The target is an HMA domain-containing protein from Thiomicrospira.

Target sequence: MTTKPNAWIAGIVLSLSSLSMQAAEQTYEIQIGGVTCVSCVPRAEAEFKKMDGVKSIKTDVRKGEVSICTDGSIQFTEEQLNTIFRQRGFAFKSMTTKEGCV

Starting minibinder: DEIKLIIEYHIKLIIEYGPKDPKIGIVLIITTIIIYILYLYVKKNGKKDPELEKKVLKIAEKLGNFDLKMIQNAPQ

Here is the predicted structure of the unmutated complex.
């Protein structure tokens, strides 16, 4: 009467866990204050481009918005981005995340 | 190579904001030409005179900062 079905159930669970670890592209949209330093923008963008997992970055100084496209291998927190932008002379306001890059 | 970065960024600004506001586009083009001429002068003479590169960088930054203020303060 006693059966040991656990081996194949464990295999199914492990497969499902592997699926949940799939990385997806994300865009971080960061709101910043007015930009007063022309050299600060390309310098900050170059630092982000050096990071593994950052596919692209774009800064709209009129809207006060920075968009960072990632490939999902890197995860930025609001605290991390706040620190990075403030250290580079930007007034960090807020951030949102959305699926995909564009 | 900070002067080159400023020039490359100005080209991006011209492409992005120039068509939307021709007055901004003209100012960006003029300042980019000025900075590029100064950059070429630094490339020709800058290895002999490191103070030249600092002076041109300060000029490029002042022009670029003016251009940023113009873009951000323009009516939308």
């Amino acid at each position: 009467m006693t059966t040991k079905p656990n081996a194949w159930i464990a295999g199914i669970v492990l497969s499902l866990s592997s699926l949940s670890m799939q990385a997806a592209e994300q865009t971080y949209e960061i709101q910043i204050g007015g930009v007063t330093c022309v050299s600060c923008v390309p310098r900050a963008e170059a630092e982000f481009k050096k990071m593994d997992g950052v596919k692209s970055i774009k800064t709209d100084v009129r809207k006060g918005e920075v968009s960072i496209c990632t490939d999902g291998s890197i995860q930025f927190t609001e605290e991390q981005l706040n620190t990075i932008f403030r250290q580079r002379g930007f007034a960090f306001k807020s951030m949102t995340t959305k699926e995909g890059c564009v | 190579d900070e002067i080159k970065l400023i020039i490359e960024y100005h080209i991006k600004l011209i492409i992005e904001y120039g068509p939307k506001d021709p007055k901004i586009g003209i100012v960006l083009i003029i300042t980019t030409i000025i900075i590029y001429i100064l950059y070429l002068y630094v490339k020709k003479n800058g290895k002999k005179d490191p103070e030249l590169e600092k002076k041109v960088l300060k000029i490029a930054e002042k022009l670029g900062n003016f251009d940023l203020k113009m873009i951000q303060n323009a009516p939308q």

All structures and changes in binding described here were predicted by computer, and none was measured in an experiment.

The first candidate, Q76D, was predicted to diminish binding. At the binder's C-terminus, Q76 had only grazed the target's R62, whereas aspartate formed a salt bridge with it. An ion pair on a mobile chain end may be worth little, though that does not explain the decline. The starting design remained the running best.

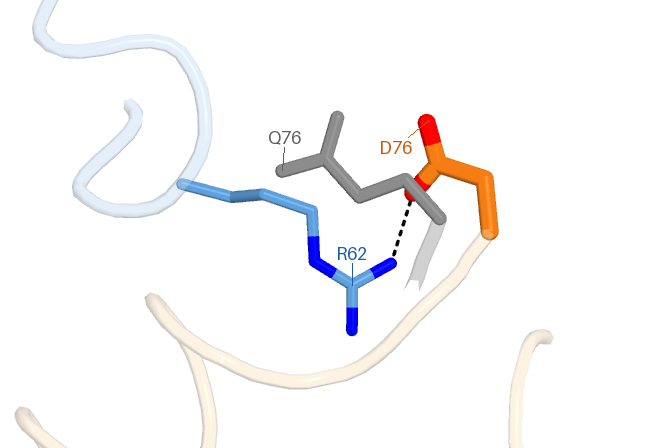
Q76D beside R62, with the old side chain in gray, the new one in orange and target residues in blue. Each close-up shows one of several predicted models, with close polar atoms joined by dashes; a bond that most other predictions lack is treated as absent in the text.

E16R, in the binder's first helix, left the modelled interaction about the same. Glutamate had sat near the like-charged D60 of the target, and arginine removed that pairing but only brushed T59 and D60. The mutation was not kept.

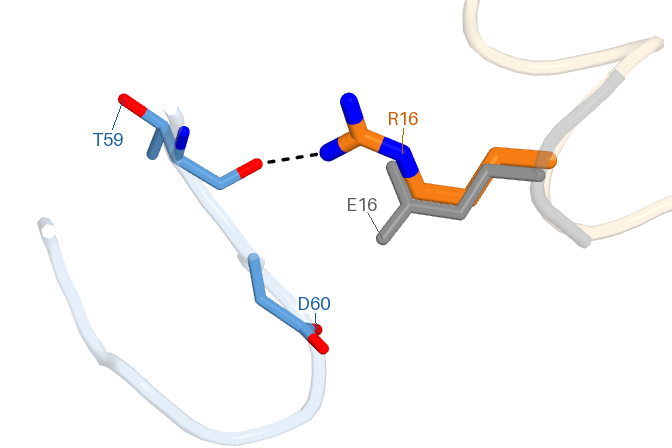
E16R with the target's T59 and D60.

The calculation strongly disfavored G64I with L68P, both in the third helix. G64 had lain just against the target's V38, and L68 had nestled among V35, C37, V38 and V61. Afterward, the binder could not be placed reliably. Proline disrupts helices and isoleucine needs far more room than glycine, so either could have been responsible.

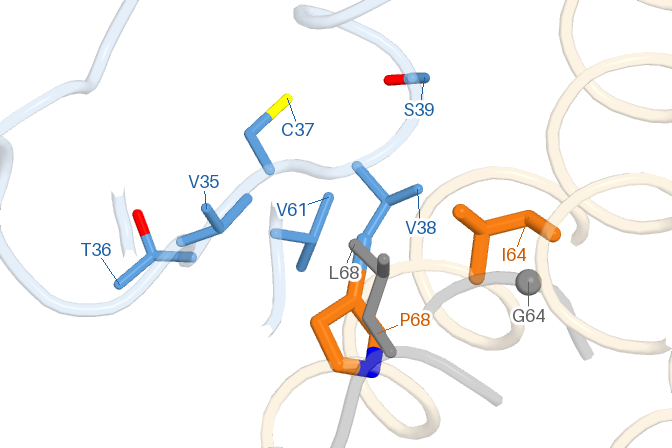
L68P and G64I with target residues V35 to S39 and V61.

L5F with Q76N was predicted to be very damaging. In the first helix, phenylalanine kept leucine's contact with the target's P42 and reached R43, while the terminal asparagine hydrogen-bonded to R62. These added contacts do not account for the loss, and the pair was discarded.

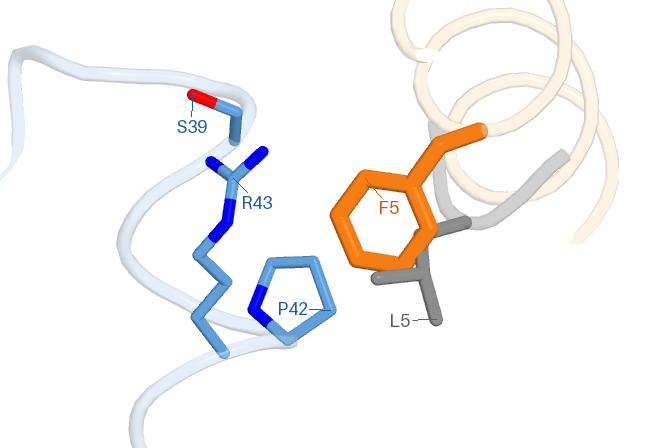
L5F with the target's S39, P42 and R43.

With L5R and Y17W, the modelled interaction got weaker. Arginine still touched the target's P42 but brought a positive charge close to R43. At the far end of the first helix, tryptophan lay against V61 and R62 as tyrosine had, but lost the hydrogen bonds to D60 and the V61 backbone. Repulsion and the missing hydroxyl were both plausible costs.

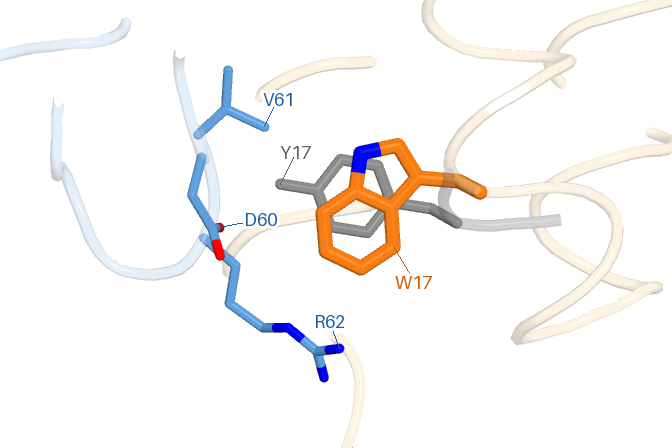
Y17W with the target's D60, V61 and R62.

E2M with L68F was also disfavored by the calculation. Near the binder's N-terminus, methionine traded a salt bridge with the target's R43 for packing against S39 and R43. Phenylalanine added T36 and V41 to leucine's partners, but the binder's Y9 lost touch with V38, and its Y17 stopped packing against V61. The larger ring may have crowded its neighbors, although the lost bridge could matter as much.

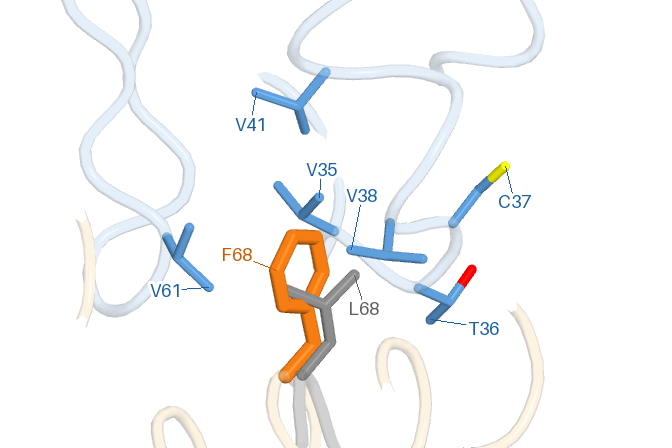
L68F with target residues V35 to V38, V41 and V61.

G64A alone was predicted to diminish binding sharply. Glycine had made only a faint contact with the target's V38, yet one added methyl group left no trustworthy model of the complex. Together with the earlier isoleucine candidate, this suggested that the helix passes too close to the target here to fit a side chain.

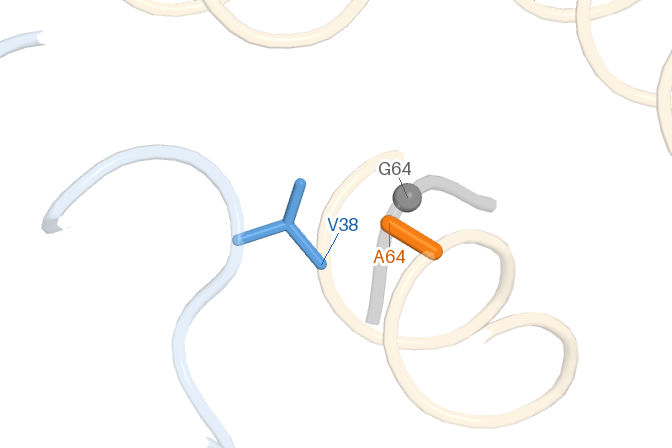
G64A with the target's V38.

L5M with I24Q was predicted to be tolerated, with no clear gain. Flexible methionine preserved the contact with the target's P42 and added S39. In the second helix, glutamine turned a marginal contact with R62 into a hydrogen bond. Neither was carried forward.

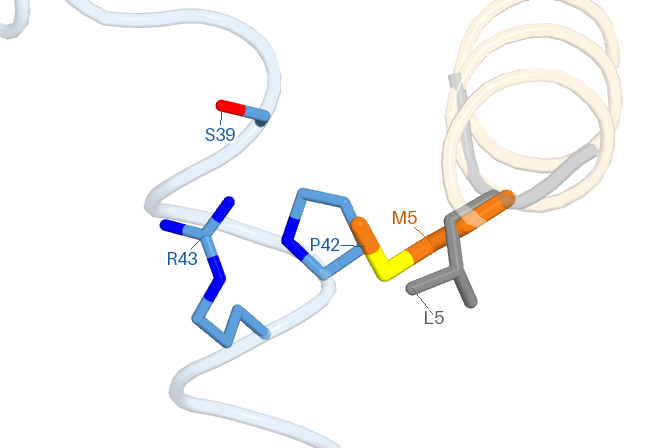
L5M with the target's S39, P42 and R43.

Y9H with Q72R proved highly damaging in the calculation. Y9, in the first helix, had covered the target's V38, V41 and P42. Q72, in the third, had rested on G34 and V35 and hydrogen-bonded to the V35 backbone. No dependable binding mode remained, perhaps because histidine is a poorer cover for a nonpolar patch, or because arginine could not take glutamine's place.

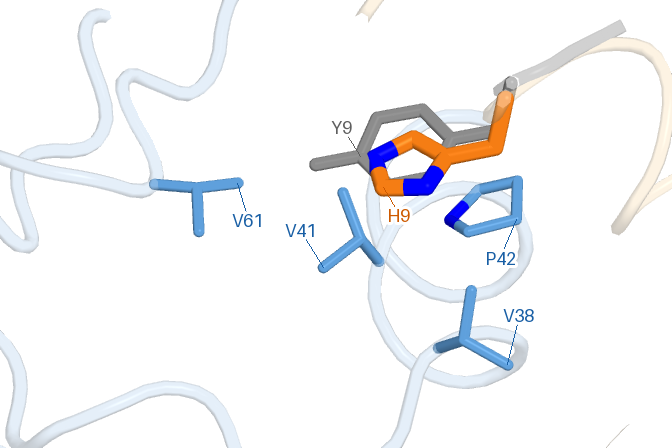
Y9H with the target's V38, V41, P42 and V61.

The modelled interaction was essentially unchanged by V56I with N65T, both in the third helix. Position 56 stayed clear of the target. Asparagine had hydrogen-bonded to the backbone of the target's V38, and threonine bonded to the T36 backbone instead, apparently a fair exchange. The starting design was still the running best.

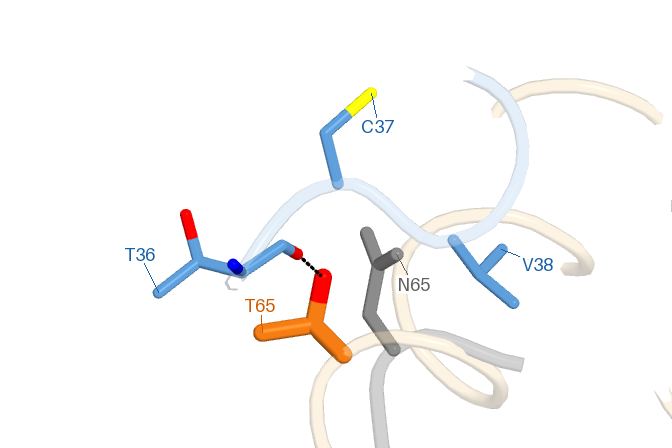
N65T with the target's T36, C37 and V38.

I37K was predicted to boost binding and became the running best. Neither side chain at this second-helix position made lasting contact with the target, so the interface offered no explanation. Lysine may simply have suited the binder's own fold better in this very hydrophobic stretch.

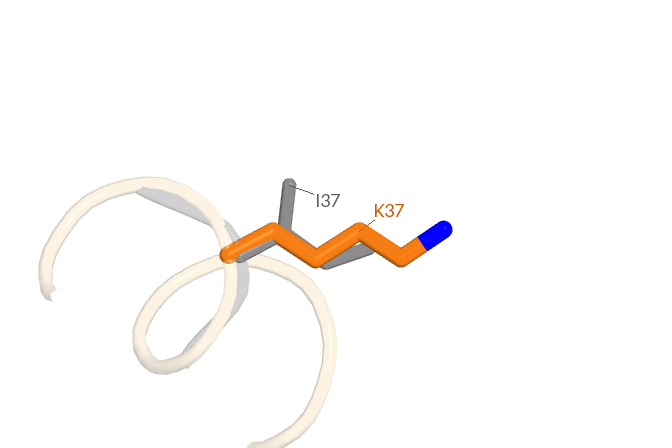
I37K, with no target residue near enough to be drawn.

Adding Q72V and A74R at the end of the third helix made the modelled interaction weaker. Valine kept glutamine's contact with the target's V61 but lost both the packing and the hydrogen bond at V35. Position 74 went from skimming R62 to bonding with it through the binder's backbone. Losing the hold on V35 was a plausible cause, though it was not tested separately, and both mutations were dropped.

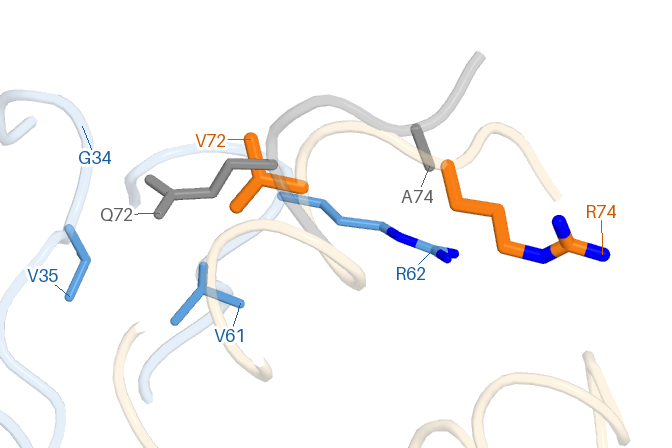
Q72V and A74R with the target's G34, V35, V61 and R62.

The calculation was indifferent to I26F. This second-helix position had no consistent contact with the target as either isoleucine or phenylalanine, and the running best stayed as it was.

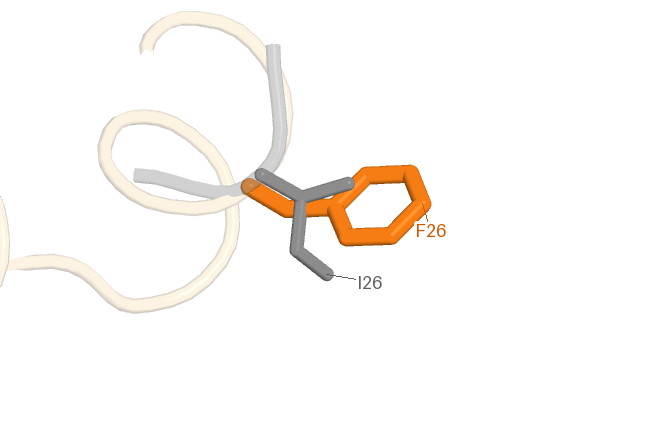
I26F, with no target residue within drawing range.

K20D with E61L was predicted to be advantageous, and both joined I37K in the running best. Position 20, at the end of the first helix, remained off the interface, and the binder's position 61, in the third, only skirted the target's V38 and S39 before and after. The new contacts appeared elsewhere: the binder's E2 touched and hydrogen-bonded to S39, and its L5 reached R43. The first helix may have settled more closely, though which mutation helped was unclear.

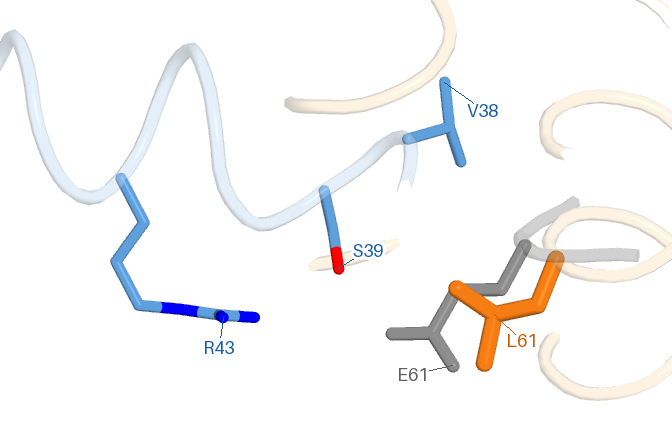
E61L with the target's V38, S39 and R43.

K12E, in the first helix, was predicted to make little difference and was left out. Lysine had been near the target's K49, and glutamate ended up near E45. Reversing the charge thus appeared to swap one mild repulsion for another.

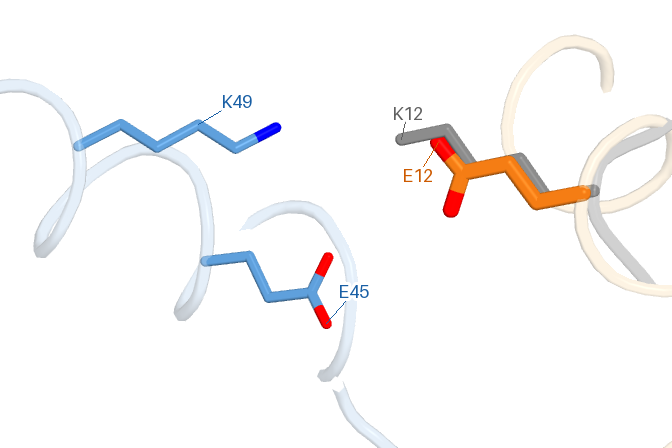
K12E with the target's E45 and K49.

With H10Y and N65F, the modelled interaction became much weaker. In the first helix, tyrosine pressed against the target's V38 and S39, where histidine had hardly reached V38. Phenylalanine leaned on T36 and C37 but gave up asparagine's hydrogen bond to the V38 backbone. Although new contacts formed elsewhere, the binder's E2 lost S39 and its L5 lost P42, suggesting that the added bulk had shifted the binder.

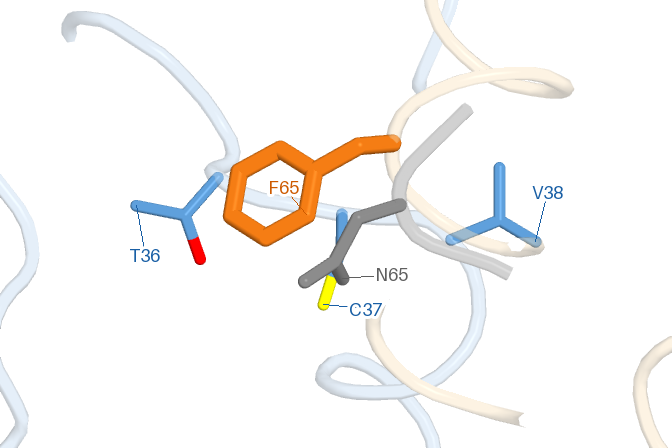
N65F with the target's T36, C37 and V38.

L5F with L68Q was heavily disfavored by the calculation, which no longer found a convincing docked arrangement. L5 had rested on the target's P42 and R43, and L68 on V35, C37, V38 and V61. A polar amide would be a poor match for that nonpolar cluster, but L5F had appeared in another badly affected candidate, so it may have contributed.

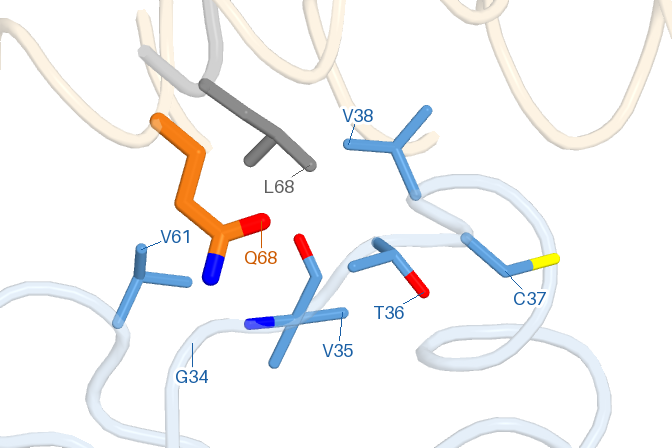
L68Q with target residues G34 to V38 and V61.

H10Q with I26S was predicted to boost binding, and both were kept. Glutamine, like histidine, made only a glancing contact with the target's V38, and position 26 stayed away from the interface. The contacts did not explain the gain, nor could it be assigned to one mutation.

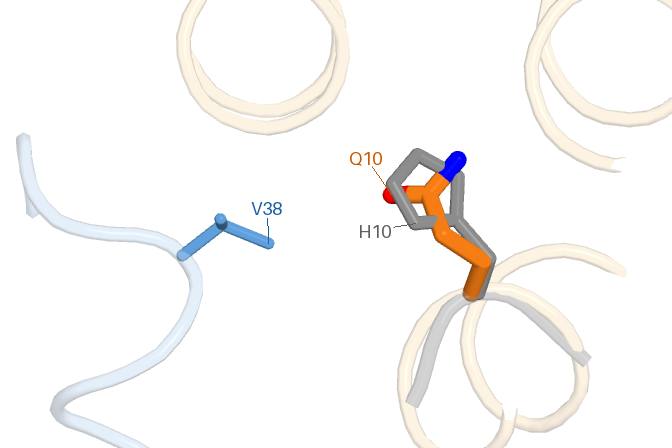
H10Q with the target's V38.

The best design overall carried H10Q, K20D, I26S, I37K and E61L. It was favored far above the starting design, with a confidently predicted interface.

Final minibinder: DEIKLIIEYQIKLIIEYGPDDPKIGSVLIITTIIIYKLYLYVKKNGKKDPELEKKVLKIALKLGNFDLKMIQNAPQ

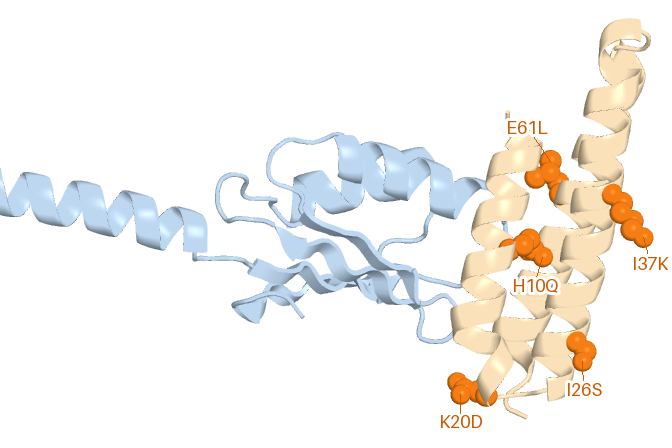
The final complex, with the target in pale blue, the binder in pale orange and the side chains that differ from the start as orange spheres.

Against this target, the predictions favor a binder whose first and third helices cover the largely nonpolar surface formed by V35, C37, V38, V41, P42 and V61. On the binder, that means leucine at 68, tyrosine at 9, isoleucine at 6 and leucine or perhaps methionine at 5. Glycine at 64 is the clearest requirement, since even alanine was strongly disfavored.

Around this center, the favored design keeps its polar anchors. Its E2 meets the target's R43 and S39, its Y17 bonds to D60 and the V61 backbone, and its Q72 bonds to the V35 backbone. Position 65 appears to want a small hydrogen-bonding residue such as asparagine or threonine, while the backbone of the binder's I71 holds the target's R62. Most of these preferences are inferred from paired mutations and remain tentative.

The predictions discourage new aromatic rings at binder positions 5, 10, 65 and 68, and proline or glutamine at 68, again on the evidence of pairs. Reversing the charges at 12 and 16 brought no predicted benefit, and neither did candidates with extra bonds to R62. Every predicted gain left the central residues intact and came from mutations at the margin of the interface or outside it.